# Side-chain swaps in a minibinder for phosphoglycerate mutase

The target, phosphoglycerate mutase from Nitratireductor aestuarii: MGAVVTPLLYIVRHGQTDWNVEQRLQGQAEVDLNEIGRVQVERNAKLLASLISSPSKFDFVSSPLRRTRATMERIREEFGLPASGYATDTRLMELHFGDWQGHTYAELEQMQPGSTLKRHEQKWAFVPPGREAESYERLAERVAGWLRELERPTICTTHGGVIRVLCHLIGDMPTIEAVTMPVPQDLVLRVSDGKLEWL

The starting minibinder, 77 residues long: MRRELFTFSTLKERAEREGRRAALAYLDENYRLFFGSADSASTPEFEALLGENLEAFREAFEAGDEEAALRALSMIP

Predicted structure:
Amino acid sequence: MGAVVTPLLYIVRHGQTDWNVEQRLQGQAEVDLNEIGRVQVERNAKLLASLISSPSKFDFVSSPLRRTRATMERIREEFGLPASGYATDTRLMELHFGDWQGHTYAELEQMQPGSTLKRHEQKWAFVPPGREAESYERLAERVAGWLRELERPTICTTHGGVIRVLCHLIGDMPTIEAVTMPVPQDLVLRVSDGKLEWL
Amino acid sequence: MRRELFTFSTLKERAEREGRRAALAYLDENYRLFFGSADSASTPEFEALLGENLEAFREAFEAGDEEAALRALSMIP
Repeated sequence: MGAVVTPLLYIVRHGQTDWNVEQRLQGQAEVDLNEIGRVQVERNAKLLASLISSPSKFDFVSSPLRRTRATMERIREEFGLPASGYATDTRLMELHFGDWQGHTYAELEQMQPGSTLKRHEQKWAFVPPGREAESYERLAERVAGWLRELERPTICTTHGGVIRVLCHLIGDMPTIEAVTMPVPQDLVLRVSDGKLEWL
Repeated sequence: MRRELFTFSTLKERAEREGRRAALAYLDENYRLFFGSADSASTPEFEALLGENLEAFREAFEAGDEEAALRALSMIP
């Protein structure tokens, strides 16, 4: 068994932003939820409240980016908890795309033909140009560090890249599949007894 | 409602269990769900790209070319 053993986890990708609609790489740039994103978050919050009768048994942790904190705060509101009172952890931030943040693949290809091909061929290891840029491999290392520290049932709000690496780390998903896996914004990922399921 | 992770491997398992046509129908139904709600705003450029990449995926999947199939998926953000 190569899967990481975890406490019960509910993992939620932040709701939709306009950059999701435009297919722009967000990374660690601050982009707020759009109206559809707020509806998705409300739906996921209500789902979680229907599943969890004792929220005091859970730790609440969010990526520090505004879109994930807004998602967390709506979830906490649904439980009748103060909007604040959750932890943030920088290890849960999205992959940093370096100089590519804010661009679409089409824009990047227009600026430098062929530039995105290498990422599509080597998506796990590829590092975009620019200061602080990360590969999925580096992302997996920091997320694994966070994962190893979990001791209680946890509700986590985070990003698409983080969820992809968690599926690799927890579920033994091959890296090439993980980096291509769709990550819905209107479903909740549950991790229980090493099994991952969309709810 | 529970759903399995949507991956290349789960499509292969479904094809072995239920046949290739059923696996591709499952892809169509679930892939759209995972890109957001049916009401998600998208651009005509994204919808065209999605259509081209999904068709490339179907062709590669039917040919058994796993590398090409995964490459087609990686072109979708």

The site spans target strand residues Leu196 to Leu199, nearby Met173, Ile176 and Glu177, and the loop around Pro182. The binder's N-terminal segment runs along the strand, while its Phe46 and Pro77 reach the target's Gln23.

All structures and binding effects here come from computation, not measurement. Each step swaps binder residues in the template, meaning the best design so far.

1. What comes of phenylalanine in place of Arg2 and leucine in place of Phe6? The pair is computed to be unfavorable, and no reliable binding arrangement emerges. Arg2 forms a salt bridge with the target's Glu197, which phenylalanine cannot make, while Phe6 only grazes the target's Met181 and Pro182. Losing the charge pair may matter, but neither swap is tested alone.

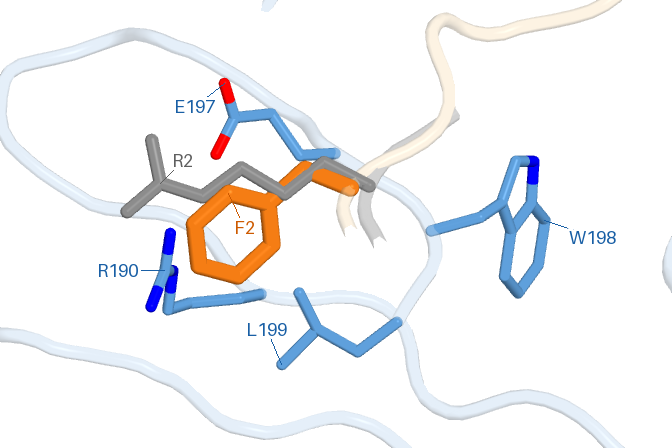
Phenylalanine in place of Arg2 near target Arg190, Glu197 and Leu199, with old side chains gray, new ones orange and target residues blue. Only one of the repeated predictions is pictured each time, with dashes for its possible hydrogen bonds; the description keeps to bonds found in a majority of the models.

2. How does the binder fare with leucine in place of Glu4, threonine in place of Leu5 and phenylalanine in place of Ile76? It is a far poorer predicted binder, with no dependable placement. Glu4 and Ile76 are peripheral, but Leu5 nestles against the target's Met173, Leu196 and Trp198. Smaller, polar threonine plausibly suits that greasy patch less well.

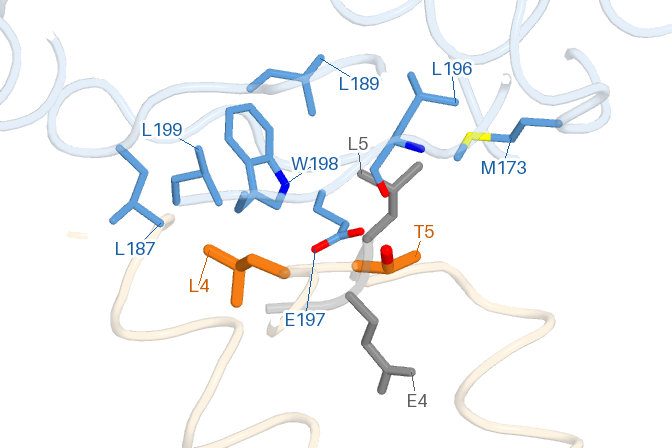
Threonine in place of Leu5 and leucine in place of Glu4, overlaid on the template's pose near target Met173, Leu196 and Trp198.

3. What about proline in place of Leu5 and leucine in place of Phe6? The modelled interface deteriorates, and the binder's position becomes uncertain. Proline restricts the backbone and lacks leucine's reach into the hydrophobic patch, though the second swap may contribute.

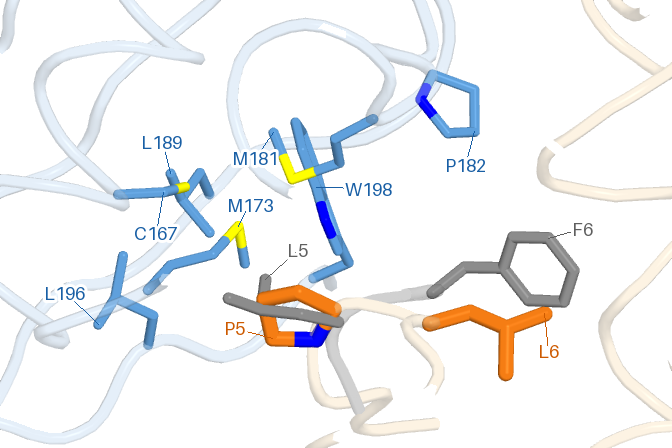
Proline in place of Leu5 and leucine in place of Phe6, near target Met173, Pro182 and Trp198.

4. What follows from arginine in place of Glu4, phenylalanine in place of Leu5 and glutamine in place of Phe34? The set is computed to be strongly unfavorable, leaving no trustworthy complex. Phenylalanine keeps position 5 hydrophobic but may be the wrong shape, and glutamine removes a ring that brushes the target's Pro182.

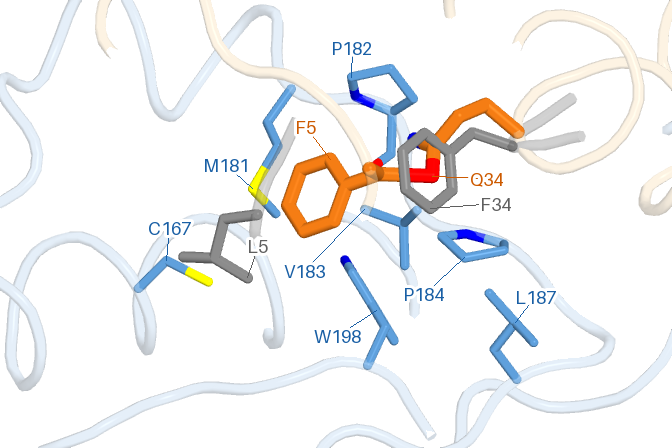
Phenylalanine in place of Leu5 and glutamine in place of Phe34, overlaid on the template's pose near target Met181, Pro182 and Trp198.

5. What does tyrosine in place of Asp39 do? The modelled interface improves, and this becomes the template. The loop position trades a faint contact with the target's Ile36 for equally faint ones with its Asn20 and Arg164. Elsewhere, binder Phe35 settles against target Pro182 and binder Ser37 hydrogen-bonds to target Asp186, so the benefit may be indirect.

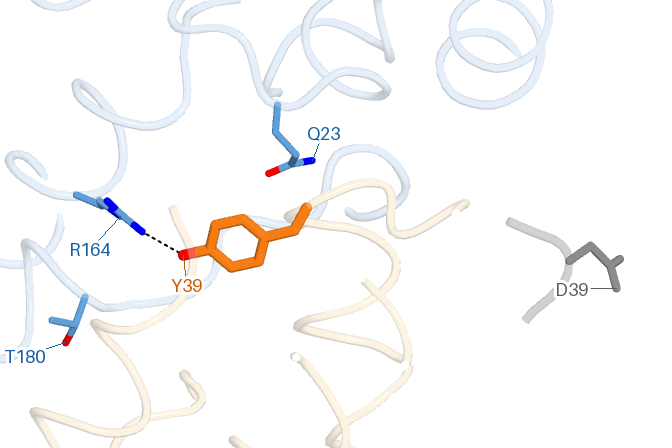
Tyrosine in place of Asp39, with the old binder overlaid on the new pose, near target Gln23, Arg164 and Thr180.

6. What happens with tryptophan in place of Arg3, histidine in place of Ser74 and phenylalanine in place of Pro77? The result is a poorer predicted binder. His74 lies against the target's His120, Lys123 and Thr180, while Phe77 touches only lightly. Trp3 reaches the target's Met173 and Leu196 but loses Arg3's backbone hydrogen bond to target Trp198, a pairing that added bulk may not replace.

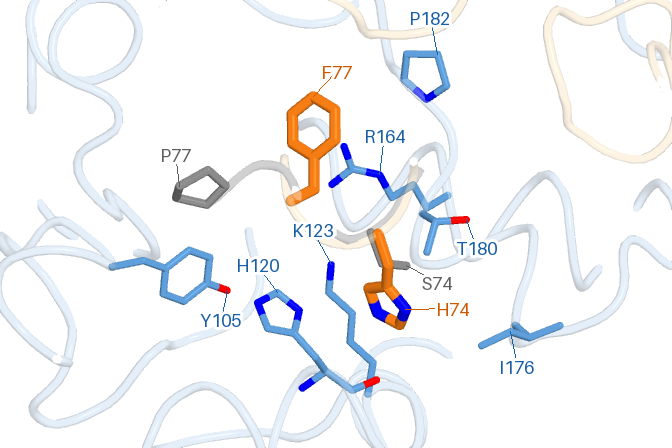
Histidine in place of Ser74 and phenylalanine in place of Pro77, near target Tyr105, His120, Lys123 and Thr180.

7. How do valine in place of Leu5 and tryptophan in place of Pro77 work out? The modelled interface deteriorates sharply, and no convincing arrangement is found. In this template Leu5 also contacts the target's Cys167 and Met181, and shorter valine may underfill the space. Bulky tryptophan at the lightly engaged C-terminus could also contribute.

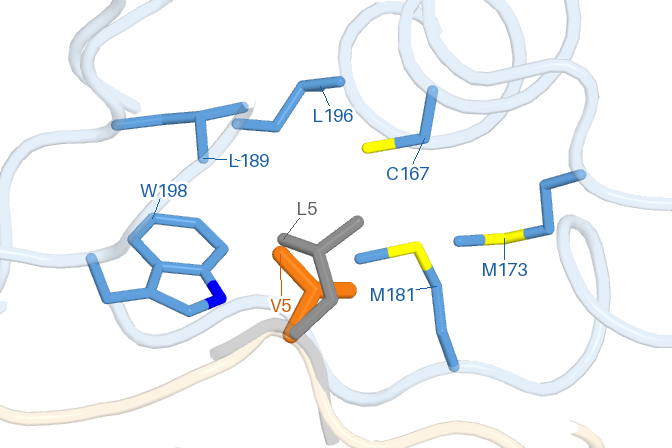
Valine in place of Leu5, near target Cys167, Met173, Met181 and Trp198.

8. And asparagine in place of Met1, tyrosine in place of Ser9 and tyrosine in place of Phe34? Together they are computed to be highly unfavorable, with placement unresolved. Met1 is marginal, but Ser9 hydrogen-bonds to the target's Glu177, and Phe34 now rests on its Pro182, Pro184 and Trp198. A large ring might disrupt the first contact, or an added hydroxyl the second.

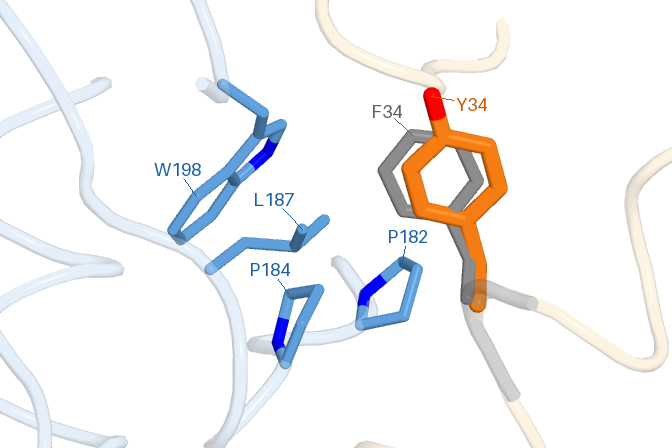
Tyrosine in place of Phe34, near target Pro182, Pro184 and Trp198.

9. What is the effect of lysine in place of Ser37 and arginine in place of Glu66? Predicted binding is much poorer, and the complex cannot be modelled reliably. Ser37 hydrogen-bonds to the target's Asp186, whereas Glu66 has no lasting contact. Lysine complements aspartate in charge but may be too long here.

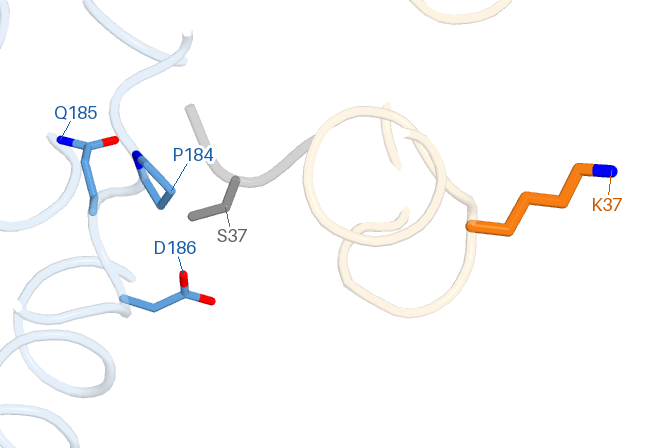
Lysine in place of Ser37, overlaid on the template's pose near target Pro184, Gln185 and Asp186.

10. What does aspartate in place of Leu5 do alone? It is computed to be strongly unfavorable, with no credible fit. This swap isolates position 5: burying a carboxylate among the target's Met173, Met181, Leu196 and Trp198 would cost it hydration and sacrifice leucine's packing.

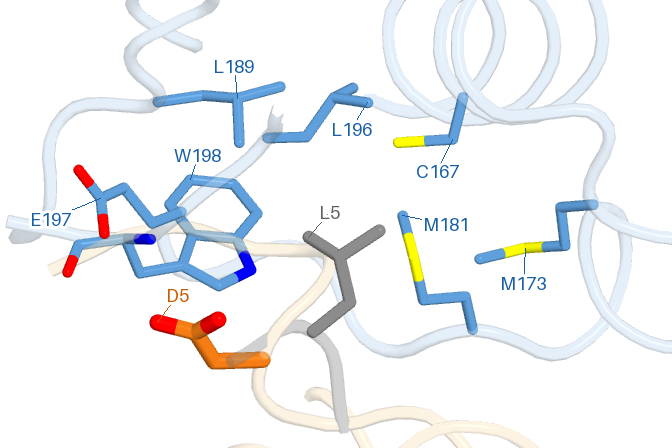
Aspartate in place of Leu5, overlaid on the template's pose near target Met173, Met181, Leu196 and Trp198.

11. What comes of tyrosine in place of Arg3 and tyrosine in place of Phe35? The variant is a better predicted binder and takes over as the template. Tyr3 keeps the backbone hydrogen bond to the target's Trp198 and adds side-chain contact with it, while Tyr35 stays against target Pro182. The new aromatic contact is a plausible reason, though the swaps arrive together.

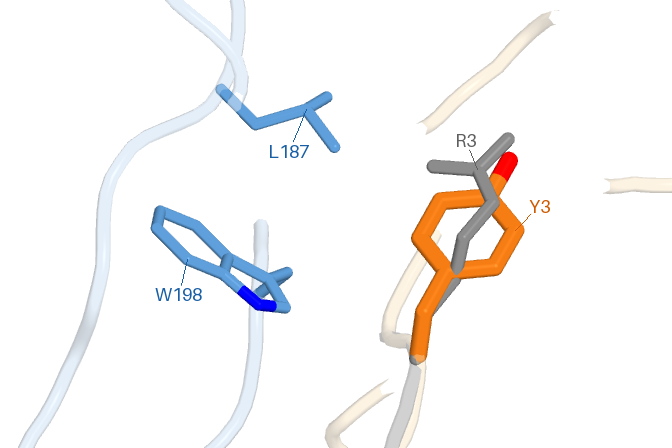
Tyrosine in place of Arg3, near target Leu187 and Trp198.

12. How about tyrosine in place of Arg2 and isoleucine in place of Thr7? The modelled interface deteriorates badly, leaving the binder's position in doubt. Arg2 lies along the target's Glu197 and Leu199. Thr7 touches the target's Met173 and Met181 and hydrogen-bonds to its Glu177, a dual role that isoleucine, lacking a hydroxyl, probably cannot fill.

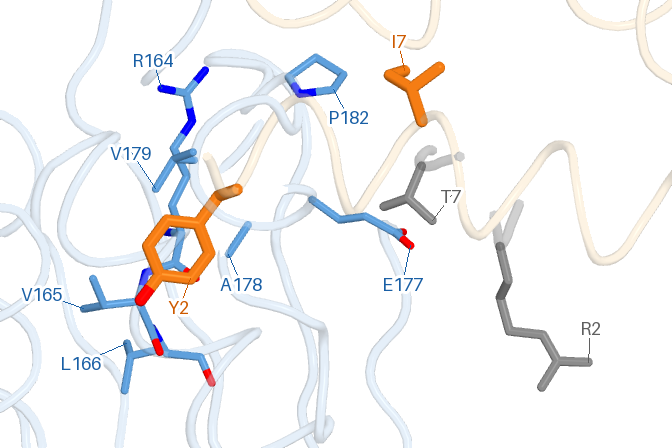
Tyrosine in place of Arg2 and isoleucine in place of Thr7, overlaid on the template's pose, with target Arg164, Glu177 and Pro182.

13. What happens with tyrosine in place of Phe6, leucine in place of Phe46 and threonine in place of Ser74? These modest swaps give a far poorer predicted binder with no settled arrangement. Phe6 rests on the target's Pro182, Phe46 meets its Gln23, and Ser74 skims its His120 and Thr180. The contacts do not reveal which swap is costly.

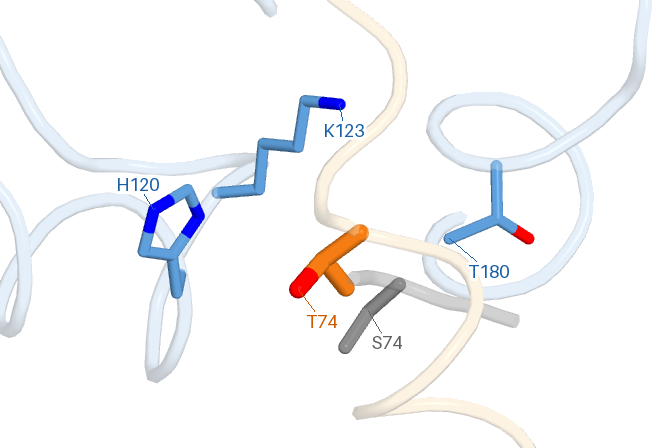
Threonine in place of Ser74, near target His120, Lys123 and Thr180.

14. What follows from leucine in place of Thr43, histidine in place of Ser74 and tyrosine in place of Pro77? The combination is computed to be very unfavorable. Leu43 stays clear of the target, His74 hydrogen-bonds to target His120, and Tyr77 meets target Thr180 and Pro182. But the binder shifts, and despite other new contacts, its Thr7, Leu33 and Phe34 lose the target's Met181, Leu187 and Pro182, respectively. The gains seem to come at the expense of established packing.

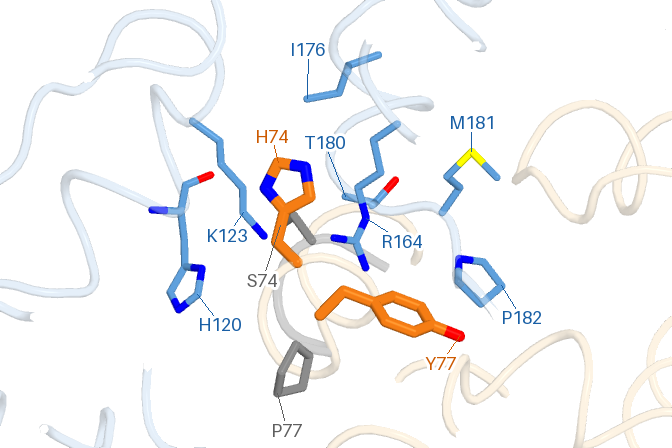
Histidine in place of Ser74 and tyrosine in place of Pro77, near target His120, Thr180 and Pro182.

15. What does lysine in place of Tyr3 do? The modelled interface deteriorates greatly. The backbone hydrogen bond to the target's Trp198 survives, but the side-chain contact disappears. This suggests the ring matters, although the earlier arginine also lacked that contact, so it may not explain the whole drop.

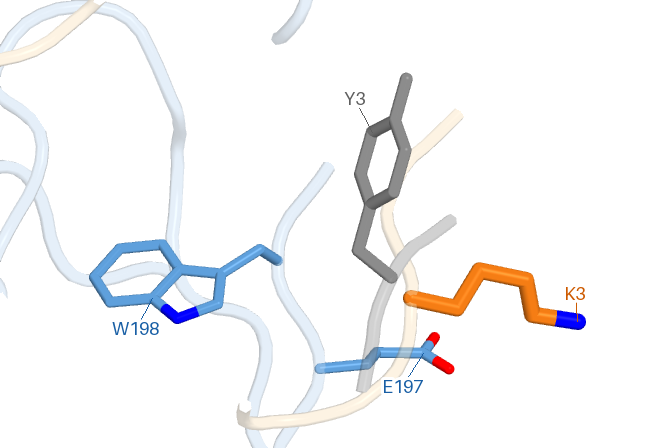
Lysine in place of Tyr3, near target Glu197 and Trp198.

16. What results from aspartate in place of Tyr39, arginine in place of Glu62 and glycine in place of Ala68? This is a far better predicted binder and becomes the template. Tyr39 no longer has a persistent contact, and the restored aspartate just brushes the target's Ile36. Helix positions 62 and 68 stay off the interface, while binder Leu70 gains contact with target Glu177. These contacts do little to explain so large a gain.

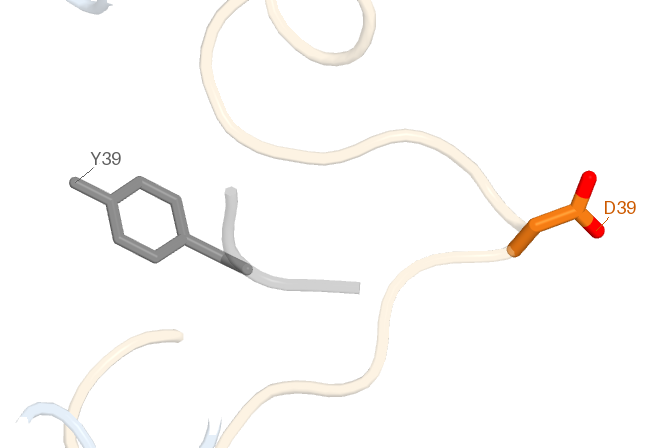
Aspartate in place of Tyr39, with the old binder overlaid on the new pose and no target residue near enough to draw.

The best design overall comes from step 16 and is a far better predicted binder than the start, with a confidently modelled interface. It carries Tyr3, Tyr35, Arg62 and Gly68, with position 39 back to aspartate.

Its sequence: MRYELFTFSTLKERAEREGRRAALAYLDENYRLFYGSADSASTPEFEALLGENLEAFREAFRAGDEEGALRALSMIP

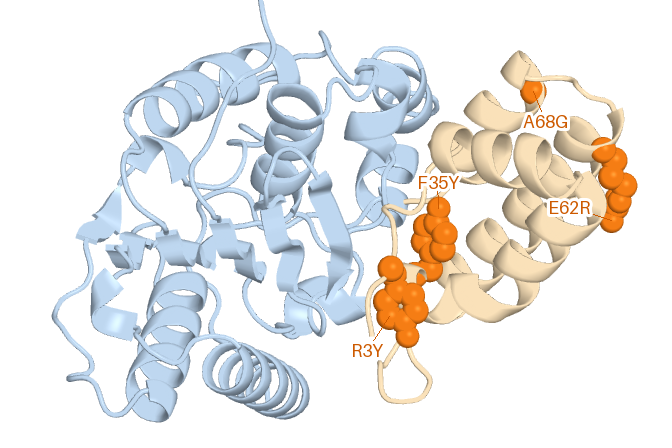
The final complex, with the target pale blue, the binder pale orange and side chains that differ from the start as orange spheres.

The predictions favor a binder anchored by its N-terminal segment. Position 5 suits leucine, set among the target's Cys167, Met173, Met181, Leu196 and Trp198. Position 3 pairs its backbone with target Trp198 and does best with tyrosine, although the ring contact does not persist in the final model. Small hydroxyl side chains at 7 and 9 hydrogen-bond to target Glu177, and aromatic rings at 6, 34 and 35 cover target Pro182.

The predictions disfavor aspartate at 5 and lysine at 3. More tentatively, since these swaps come only in combination, they argue against other replacements for Leu5, aromatic rings at 2 or 77, and larger side chains at 9, 37 or 74.